Client: The target is CueR, an HTH-type transcriptional regulator from Rhodobacterales, with this sequence: MNIGEVSKKAALPAKTIRYYEDIGLITPLRDPNGYRCFRDADMHKLAFLGRARTLGFTIEDCRALLALWNDQSRASADVRSIAKEHLAQVEKKISDLQEIRDTLSHLVRECVGDERPDCPILKSLEEFPSREHA

The starting design is a 78-residue minibinder: GKSPAQKLLDEAKAIAKKGDEKSIEKAAELMIEMAKKYPEDINDEALDLKKALLEKLFNSGDYDLFDEMMDAFEENNQ

Predicted starting complex, target first:
């Protein structure tokens, strides 16, 4: 399979597939003309990477997971550890987003939504710390 | 003195060290400019920073800048 066929089947942009080759996550063969030639094993790796990225795993996590997936002697404890650390990061993001939701909900409740010049939403944004210096 | 390409690279390196999303985006923009204006001056230091920035952009889902940097540094389109 060429890169165009693989891009369609794996539902991954061709640039993403080239990037995975550049960083060594996948190593397709090259035909006599120098074009990439993907085997079924390459397709399975790309599908694995696509699913891992959907769950939000970083490239470094993807590298570790792919290595463990290909190693028949792999320990489930190592895979679980990577996933547990990632879950903790996802839970932190959820907590941060919940704080943002709570702040906005409060501001929306306090704003009448008329043309008055003292909108609480704008006042609250004015009062938050700024990174304008540096 | 430093070449214009080296000045852009040094600035991008310094900004990238800050690590926050806005700084990574600015560093990527400087690297894209360098690659477009001075392609013959791309050295190993530039390629190392390119790789580091691409990983951060891809991990954060900034695919527009990721794509733009891939295009600017591409030696061929195959």
């Amino acid at each position: 399979m060429n890169i165009g066929e693989v891009s369609k089947k794996a539902a991954l942009p061709a640039k993403t597939i080239r990037y995975y080759e550049d960083i060594g996550l996948i190593t397709p063969l090259r035909d006599p003309n120098g074009y990439r030639c993907f085997r079924d094993a390459d397709m399975h790796k790309l599908a694995f990477l696509g699913r891992a990225r959907t769950l939000g795993f970083t490239i470094e996590d993807c590298r570790a997971l792919l290595a463990l997936w290909n190693d028949q002697s792999r320990a489930s404890a190592d895979v679980r550890s990577i996933a547990k650390e990632h879950l903790a990061q996802v839970e932190k993001k959820i907590s941060d987003l919940q704080e943002i939701r709570d702040t906005l909900s409060h501001l929306v409740r306090e704003c009448v939504g008329d043309e008055r010049p003292d909108c609480p939403i704008l006042k609250s944004l004015e009062e938050f710390p700024s990174r304008e210096h540096a | 003195g430093k070449s214009p390409a080296q000045k852009l690279l040094d600035e991008a390196k310094a900004i990238a060290k800050k690590g926050d999303e806005k700084s990574i985006e600015k560093a990527a923009e400087l690297m894209i400019e360098m690659a477009k204006k001075y392609p013959e001056d791309i050295n190993d230091e530039a390629l190392d920073l390119k790789k580091a920035l691409l990983e951060k952009l891809f991990n954060s889902g900034d695919y527009d800048l990721f794509d733009e940097m891939m295009d600017a540094f591409e030696e061929n389109n195959q």

What does the site look like?

Consultant: The structures and binding effects here all come from computation, not measurement. The binder uses mainly its third and fourth helices, gathering Leu54, Phe58, Phe66 and Met70 around the target's Tyr19. Nearby, the target offers nonpolar surface at Ile23 and Ile59, positive charges at Lys15, Arg18 and Arg53, and negative ones at Asp22 and Glu60.

Client: We compare each variant with the best design so far, the reference. Round one changes the binder's phenylalanine 58 to tryptophan and glutamine 78 to methionine. What happens?

Consultant: The pair is predicted to weaken binding. Phe58, in helix 3, rests against target Tyr19, Tyr20, Arg53 and Ile59; the larger tryptophan trades Tyr19 for Thr16. At the binder's tail, Met78 loses glutamine's contacts with target Tyr35 and Arg36. Either loss may outweigh a new salt bridge from binder Glu74 to target Arg18. The starting design remains the reference.

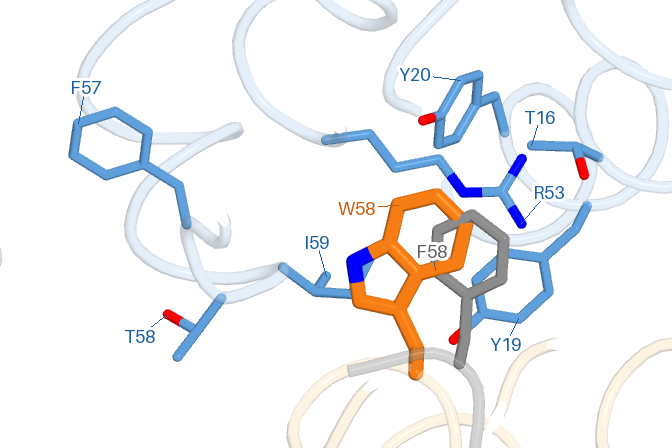
Phenylalanine 58 to tryptophan, with the old side chain gray, the new one orange, and target residues including Tyr19, Arg53 and Ile59 blue. Only one of the repeated predictions is pictured each time, with dashes for its possible hydrogen bonds; a bond that most other predictions lack is treated as absent in the text.

Client: What about asparagine 43 to serine with phenylalanine 58 to leucine?

Consultant: This is expected to help, and both replacements enter the reference. Leu58 keeps touching target Tyr19 and Ile59 and adds a backbone hydrogen bond to Arg53. Elsewhere, binder Lys51 gains a backbone hydrogen bond to target Tyr19, Phe66 reaches target Thr16, and Glu74 pairs with target Arg18. The smaller leucine may let the helices settle better. Loop position 43 makes no lasting contact before or after, though its contribution cannot be separated.

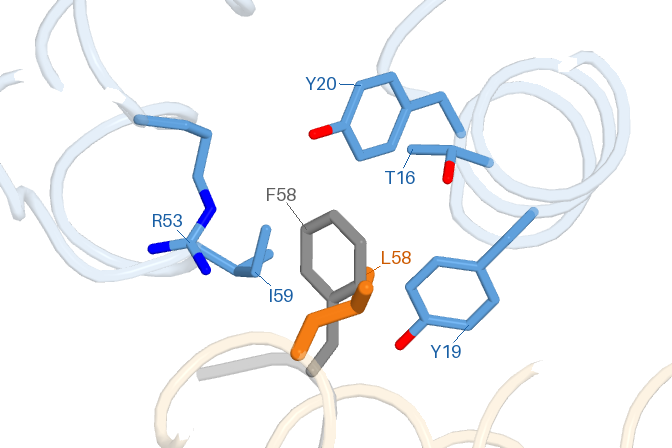
Phenylalanine 58 to leucine, beside target Tyr19, Tyr20, Arg53 and Ile59.

Client: Round three takes phenylalanine 66 to asparagine and aspartate 71 to tryptophan.

Consultant: The modelled interaction gets much weaker. In helix 4, Phe66 lies against target Lys15, Thr16 and Tyr19, while Asp71 forms a salt bridge with that lysine. The variant cannot be placed reliably, so its contacts are unknown, but removing both a ring and a complementary charge is a plausible cause.

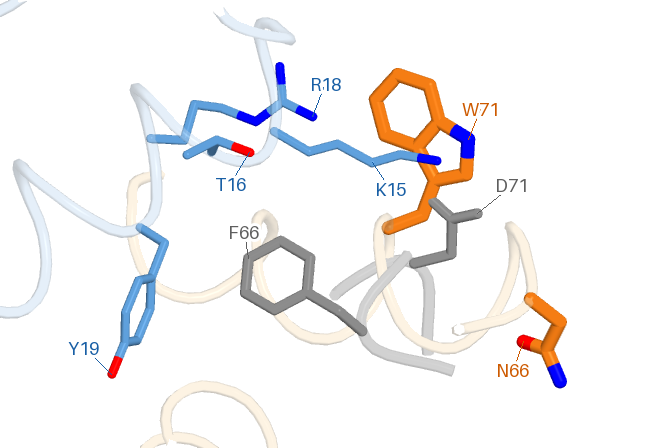
Phenylalanine 66 to asparagine and aspartate 71 to tryptophan, overlaid on the earlier pose near target Lys15 and Tyr19.

Client: And asparagine 59 to glutamine with tyrosine 63 to tryptophan?

Consultant: That is predicted to be very harmful. Binder Asn59 touches target Thr58 and hydrogen-bonds to the backbone of Ile59, whereas Tyr63 only grazes target Arg53. No dependable arrangement emerges. Glutamine may be too long for that hydrogen bond, or tryptophan too bulky for the edge of the site.

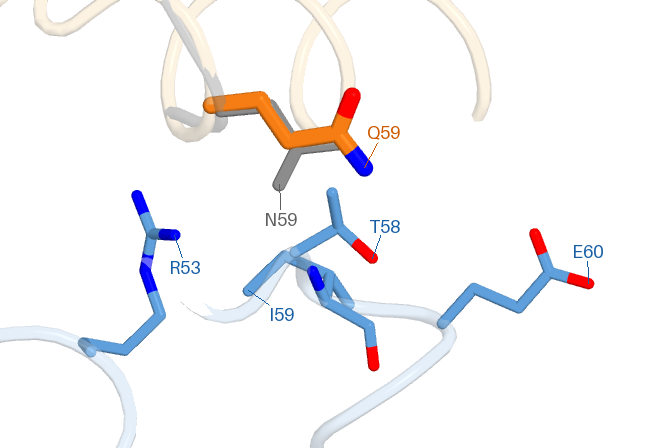
Asparagine 59 to glutamine, overlaid on the earlier pose near target Thr58 and Ile59.

Client: How do lysine 51 to methionine and phenylalanine 66 to leucine fare?

Consultant: They are far inferior by the score, and the binder's position becomes uncertain. Lys51 lies against target Ile23, and methionine keeps a long chain but drops the charge. Leucine at 66 stays hydrophobic, yet may not span target Lys15, Thr16 and Tyr19 as the ring does.

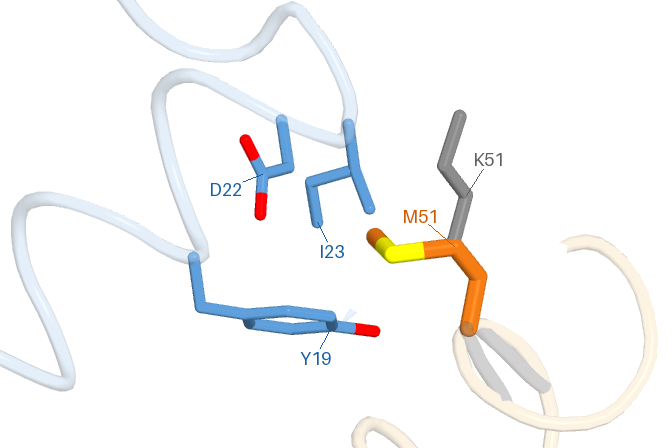
Lysine 51 to methionine, overlaid on the earlier pose near target Tyr19, Asp22 and Ile23.

Client: Round six pairs leucine 58 to alanine with glutamate 74 to isoleucine.

Consultant: This is expected to hurt badly. Alanine is probably too short to fill Leu58's place against target Tyr19 and Ile59, and isoleucine cannot reproduce the salt bridge from helix 4 to target Arg18. That reading rests on the old contacts, since the new complex is unresolved.

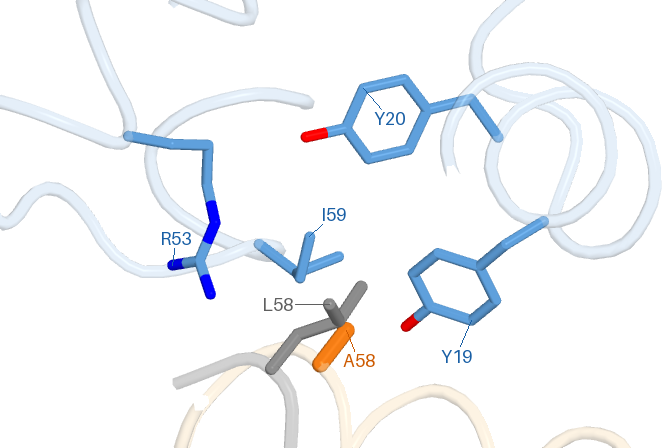
Leucine 58 to alanine, beside target Tyr19, Tyr20, Arg53 and Ile59.

Client: What follows from leucine 54 to isoleucine and tyrosine 63 to glutamate?

Consultant: Binding is predicted to weaken sharply, with no trustworthy placement. Leu54 leans on target Tyr19, and isoleucine branches closer to the backbone, which could disturb both that fit and the helix. Tyr63's marginal contact explains little, though glutamate there may also contribute.

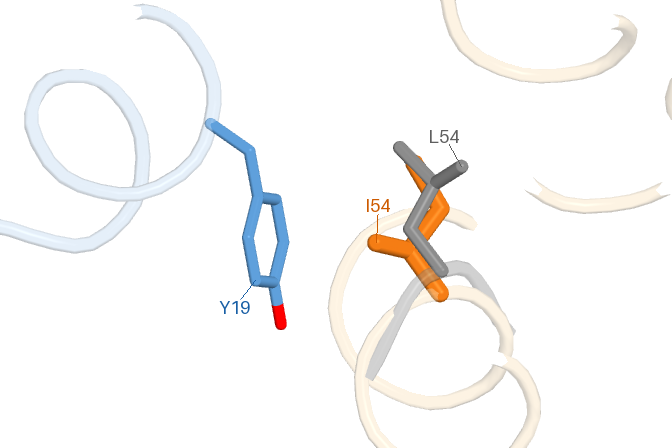
Leucine 54 to isoleucine, beside target Tyr19.

Client: Suppose leucine 58 to alanine comes with glutamate 74 to aspartate.

Consultant: Again the modelled interaction gets far weaker, and the geometry is unclear. Aspartate preserves the charge facing target Arg18 but has less reach. The alanine shared with round six makes lost packing at binder position 58 a suspect, without isolating it.

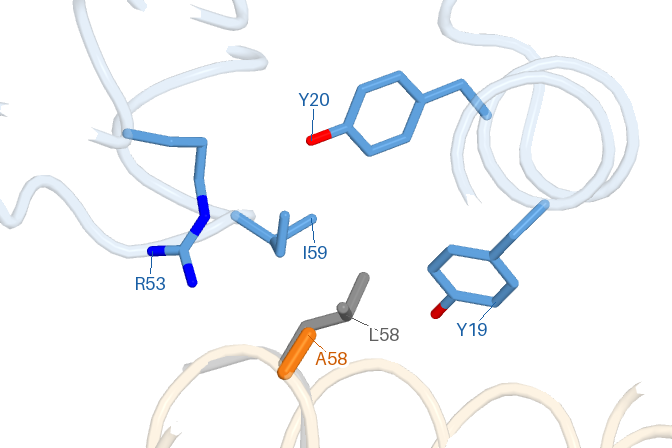
Leucine 58 to alanine, overlaid on the earlier pose near target Tyr19 and Ile59.

Client: Round nine changes glutamate 55 to tyrosine and asparagine 77 to leucine.

Consultant: These are predicted to be strongly harmful. Glu55 touches target Ile59 and makes a backbone hydrogen bond to Tyr19, while Asn77, in the binder's tail, has no stable partner. A large ring at 55 might crowd the interface, but there is no reliable structure to confirm it.

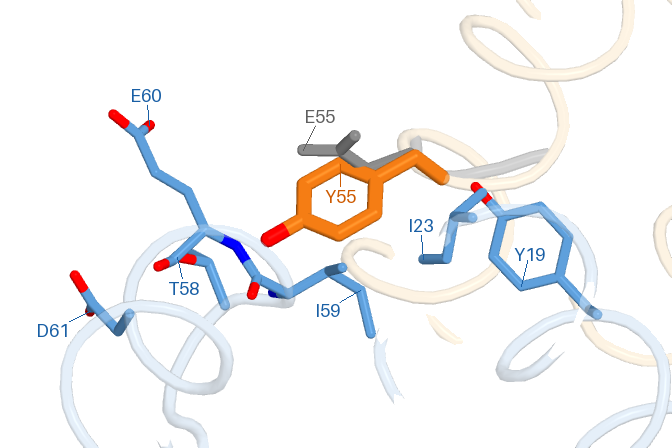
Glutamate 55 to tyrosine, overlaid on the earlier pose near target Tyr19, Ile59 and Glu60.

Client: And lysine 51 to isoleucine with methionine 70 to glutamate?

Consultant: By the score, that is greatly inferior, and no clear binding mode appears. Met70 covers target Lys15 and Tyr19, so glutamate would probably bury a charge beside the ring. Isoleucine at 51 also shortens and neutralizes the side chain next to target Ile23. The round-two design is still the reference.

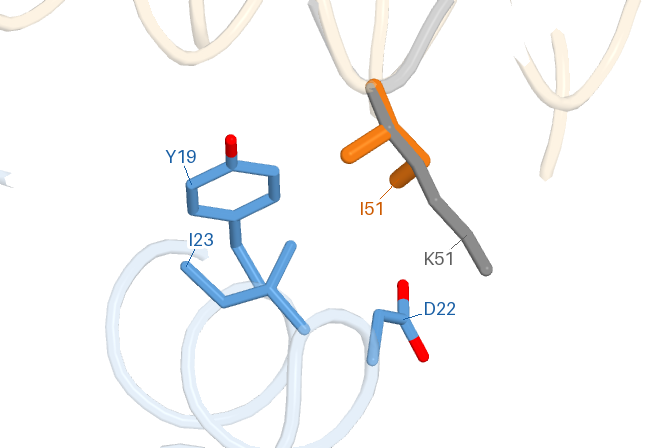
Lysine 51 to isoleucine, overlaid on the earlier pose near target Tyr19, Asp22 and Ile23.

Client: What of glutamate 55 to glycine and aspartate 67 to serine?

Consultant: The modelled interaction gets stronger, and both are carried forward. Gly55 gives up contact with target Ile59 but keeps the backbone bond to Tyr19. Ser67 hydrogen-bonds to target Lys15, which aspartate simply rested against, and binder Asn59 gains a hydrogen bond to target Glu60. Binder Glu55 sits near that same glutamate in the starting design, so removing it may ease repulsion.

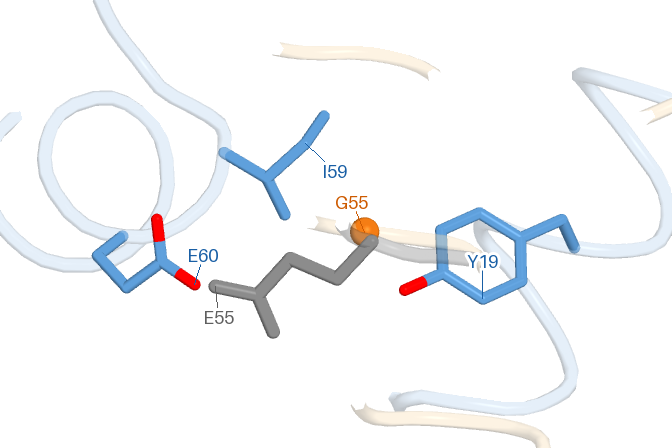
Glutamate 55 to glycine, beside target Tyr19, Ile59 and Glu60.

Client: Round twelve brings lysine 51 to arginine and asparagine 59 to aspartate.

Consultant: Together they are predicted to strengthen binding, giving a new reference. Arg51 retains the contacts with target Tyr19 and Ile23 and adds a salt bridge to Asp22. Asp59 loses the bond to target Glu60 and the packing against Ile59, but still meets Thr58 and the Ile59 backbone, and now pairs with Arg53. Both new charge pairs plausibly contribute.

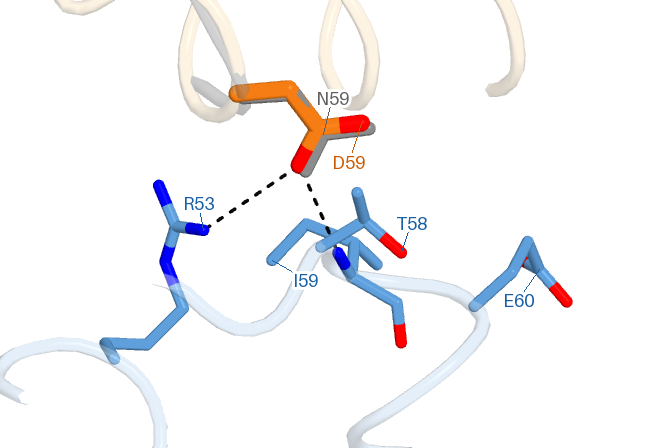
Asparagine 59 to aspartate, beside target Arg53, Thr58, Ile59 and Glu60.

Client: How about arginine 51 to histidine with leucine 58 to alanine?

Consultant: That is expected to hurt a great deal. His51 still touches target Asp22 and Ile23, but its position's salt bridge disappears, as does one from binder Lys50 to the same aspartate. Ala58 keeps the backbone bond to target Arg53 while losing Tyr19 and Ile59. Backbone bonds apparently cannot compensate for the missing charge pairs and packing.

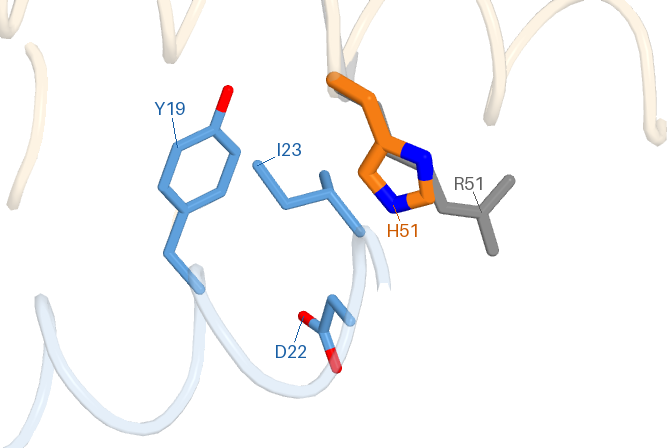
Arginine 51 to histidine, beside target Tyr19, Asp22 and Ile23.

Client: Next are leucine 54 to glutamate and glutamate 74 to leucine.

Consultant: They are predicted to weaken binding severely, leaving the docking uncertain. The first puts a charge where leucine meets target Tyr19, and the second removes the charge that complements target Arg18. Each seems mismatched to its surroundings.

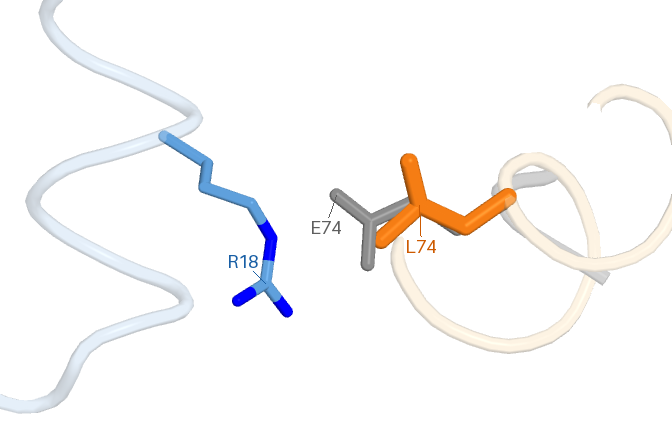
Glutamate 74 to leucine, overlaid on the earlier pose near target Arg18.

Client: What happens with glycine 55 to aspartate and aspartate 59 to phenylalanine?

Consultant: The variant is far inferior by the score and has no convincing placement. Phenylalanine cannot supply Asp59's salt bridge to target Arg53, and an acid at 55 may bring back repulsion from target Glu60.

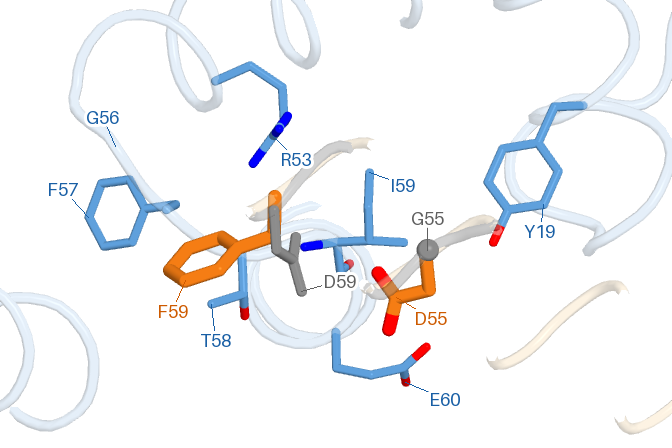
Glycine 55 to aspartate and aspartate 59 to phenylalanine, overlaid on the earlier pose near target Tyr19, Arg53 and Glu60.

Client: And glycine 55 to alanine with aspartate 59 to tyrosine?

Consultant: This too is predicted to be very harmful. Alanine usually suits a helix better than glycine, but might be cramped near target Tyr19. Tyrosine puts a bulky, neutral ring where a small acid meets target Arg53 and the Ile59 backbone. Without a credible complex, either remains a possible cause.

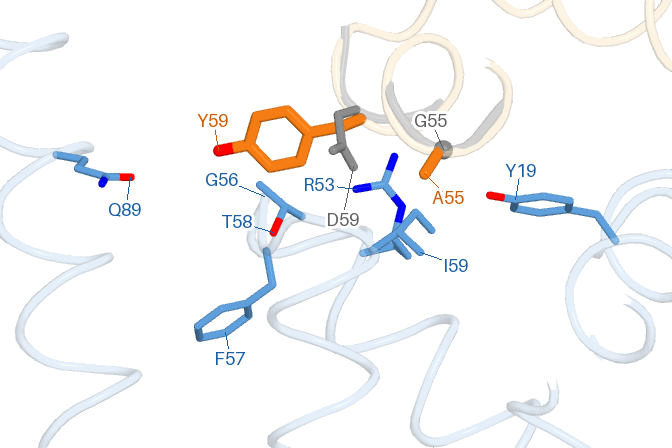
Glycine 55 to alanine and aspartate 59 to tyrosine, overlaid on the earlier pose near target Tyr19, Arg53 and Ile59.

Client: Round seventeen takes leucine 54 to phenylalanine and aspartate 71 to glutamine.

Consultant: The modelled interaction gets much weaker, and the new contacts cannot be trusted. Phenylalanine may overfill Leu54's space against target Tyr19, while neutral glutamine forfeits Asp71's salt bridge to target Lys15.

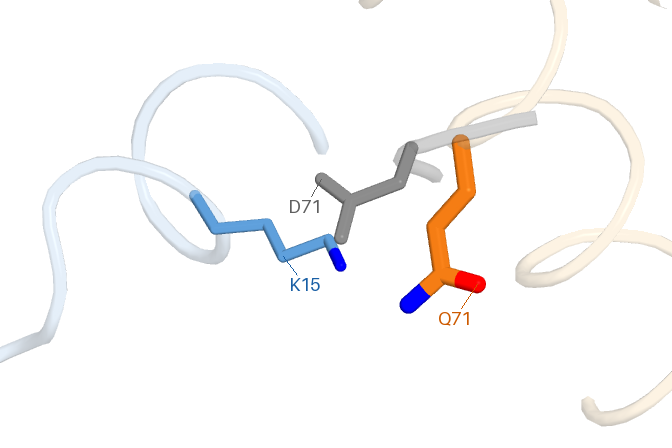
Aspartate 71 to glutamine, beside target Lys15.

Client: What about aspartate 59 to tyrosine with phenylalanine 66 to serine?

Consultant: The combination is expected to hurt greatly, so the reference stands. The binder finds no well-defined position, probably because helix 3 loses its charge opposite target Arg53 while helix 4 loses the ring covering target Lys15, Thr16 and Tyr19.

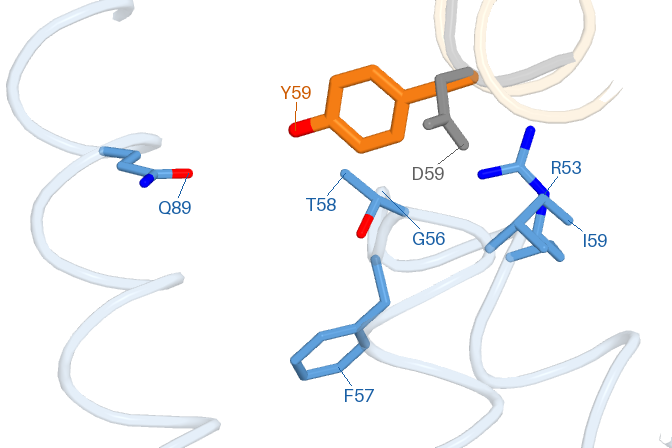
Aspartate 59 to tyrosine, overlaid on the earlier pose near target Arg53, Thr58 and Ile59.

Client: Which design comes out best overall?

Consultant: The round-twelve design, far superior to the start by the score and with a confidently predicted interface. It carries Ser43, Arg51, Gly55, Leu58, Asp59 and Ser67: GKSPAQKLLDEAKAIAKKGDEKSIEKAAELMIEMAKKYPEDISDEALDLKRALLGKLLDSGDYDLFSEMMDAFEENNQ

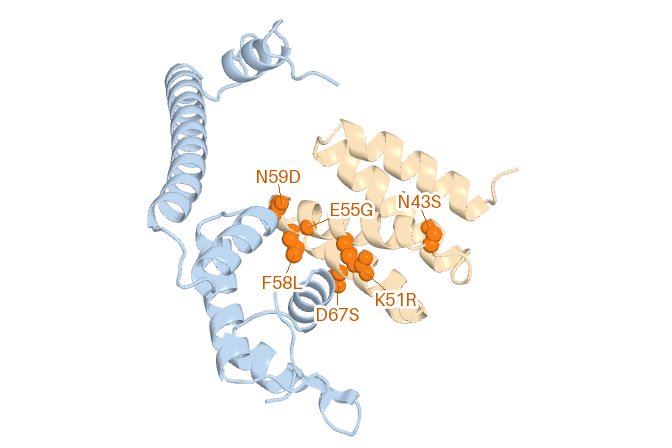
The whole final complex, with the target pale blue, the binder pale orange, and side chains that differ from the start as orange spheres.

Client: So what does this target want from a binder?

Consultant: The predictions favor a closely fitted hydrophobic cluster around target Tyr19, made of binder Leu54, Leu58, Phe66 and Met70. Around it they favor complementary charges: binder Lys50 and Arg51 for target Asp22, Asp59 for target Arg53, Asp71 for target Lys15, and Glu74 for target Arg18. Small residues complete the binder's face, with Gly55 making a backbone bond to target Tyr19 and Ser67 hydrogen-bonding to target Lys15.

They disfavor designs that put polar residues in the cluster, reshape binder positions 54 or 66, shrink 58 to alanine or enlarge it to tryptophan, place rings at 55 or 59, or remove the surrounding salt bridges. Because every round pairs two replacements, the evidence for this overall pattern is firmer than for any single position.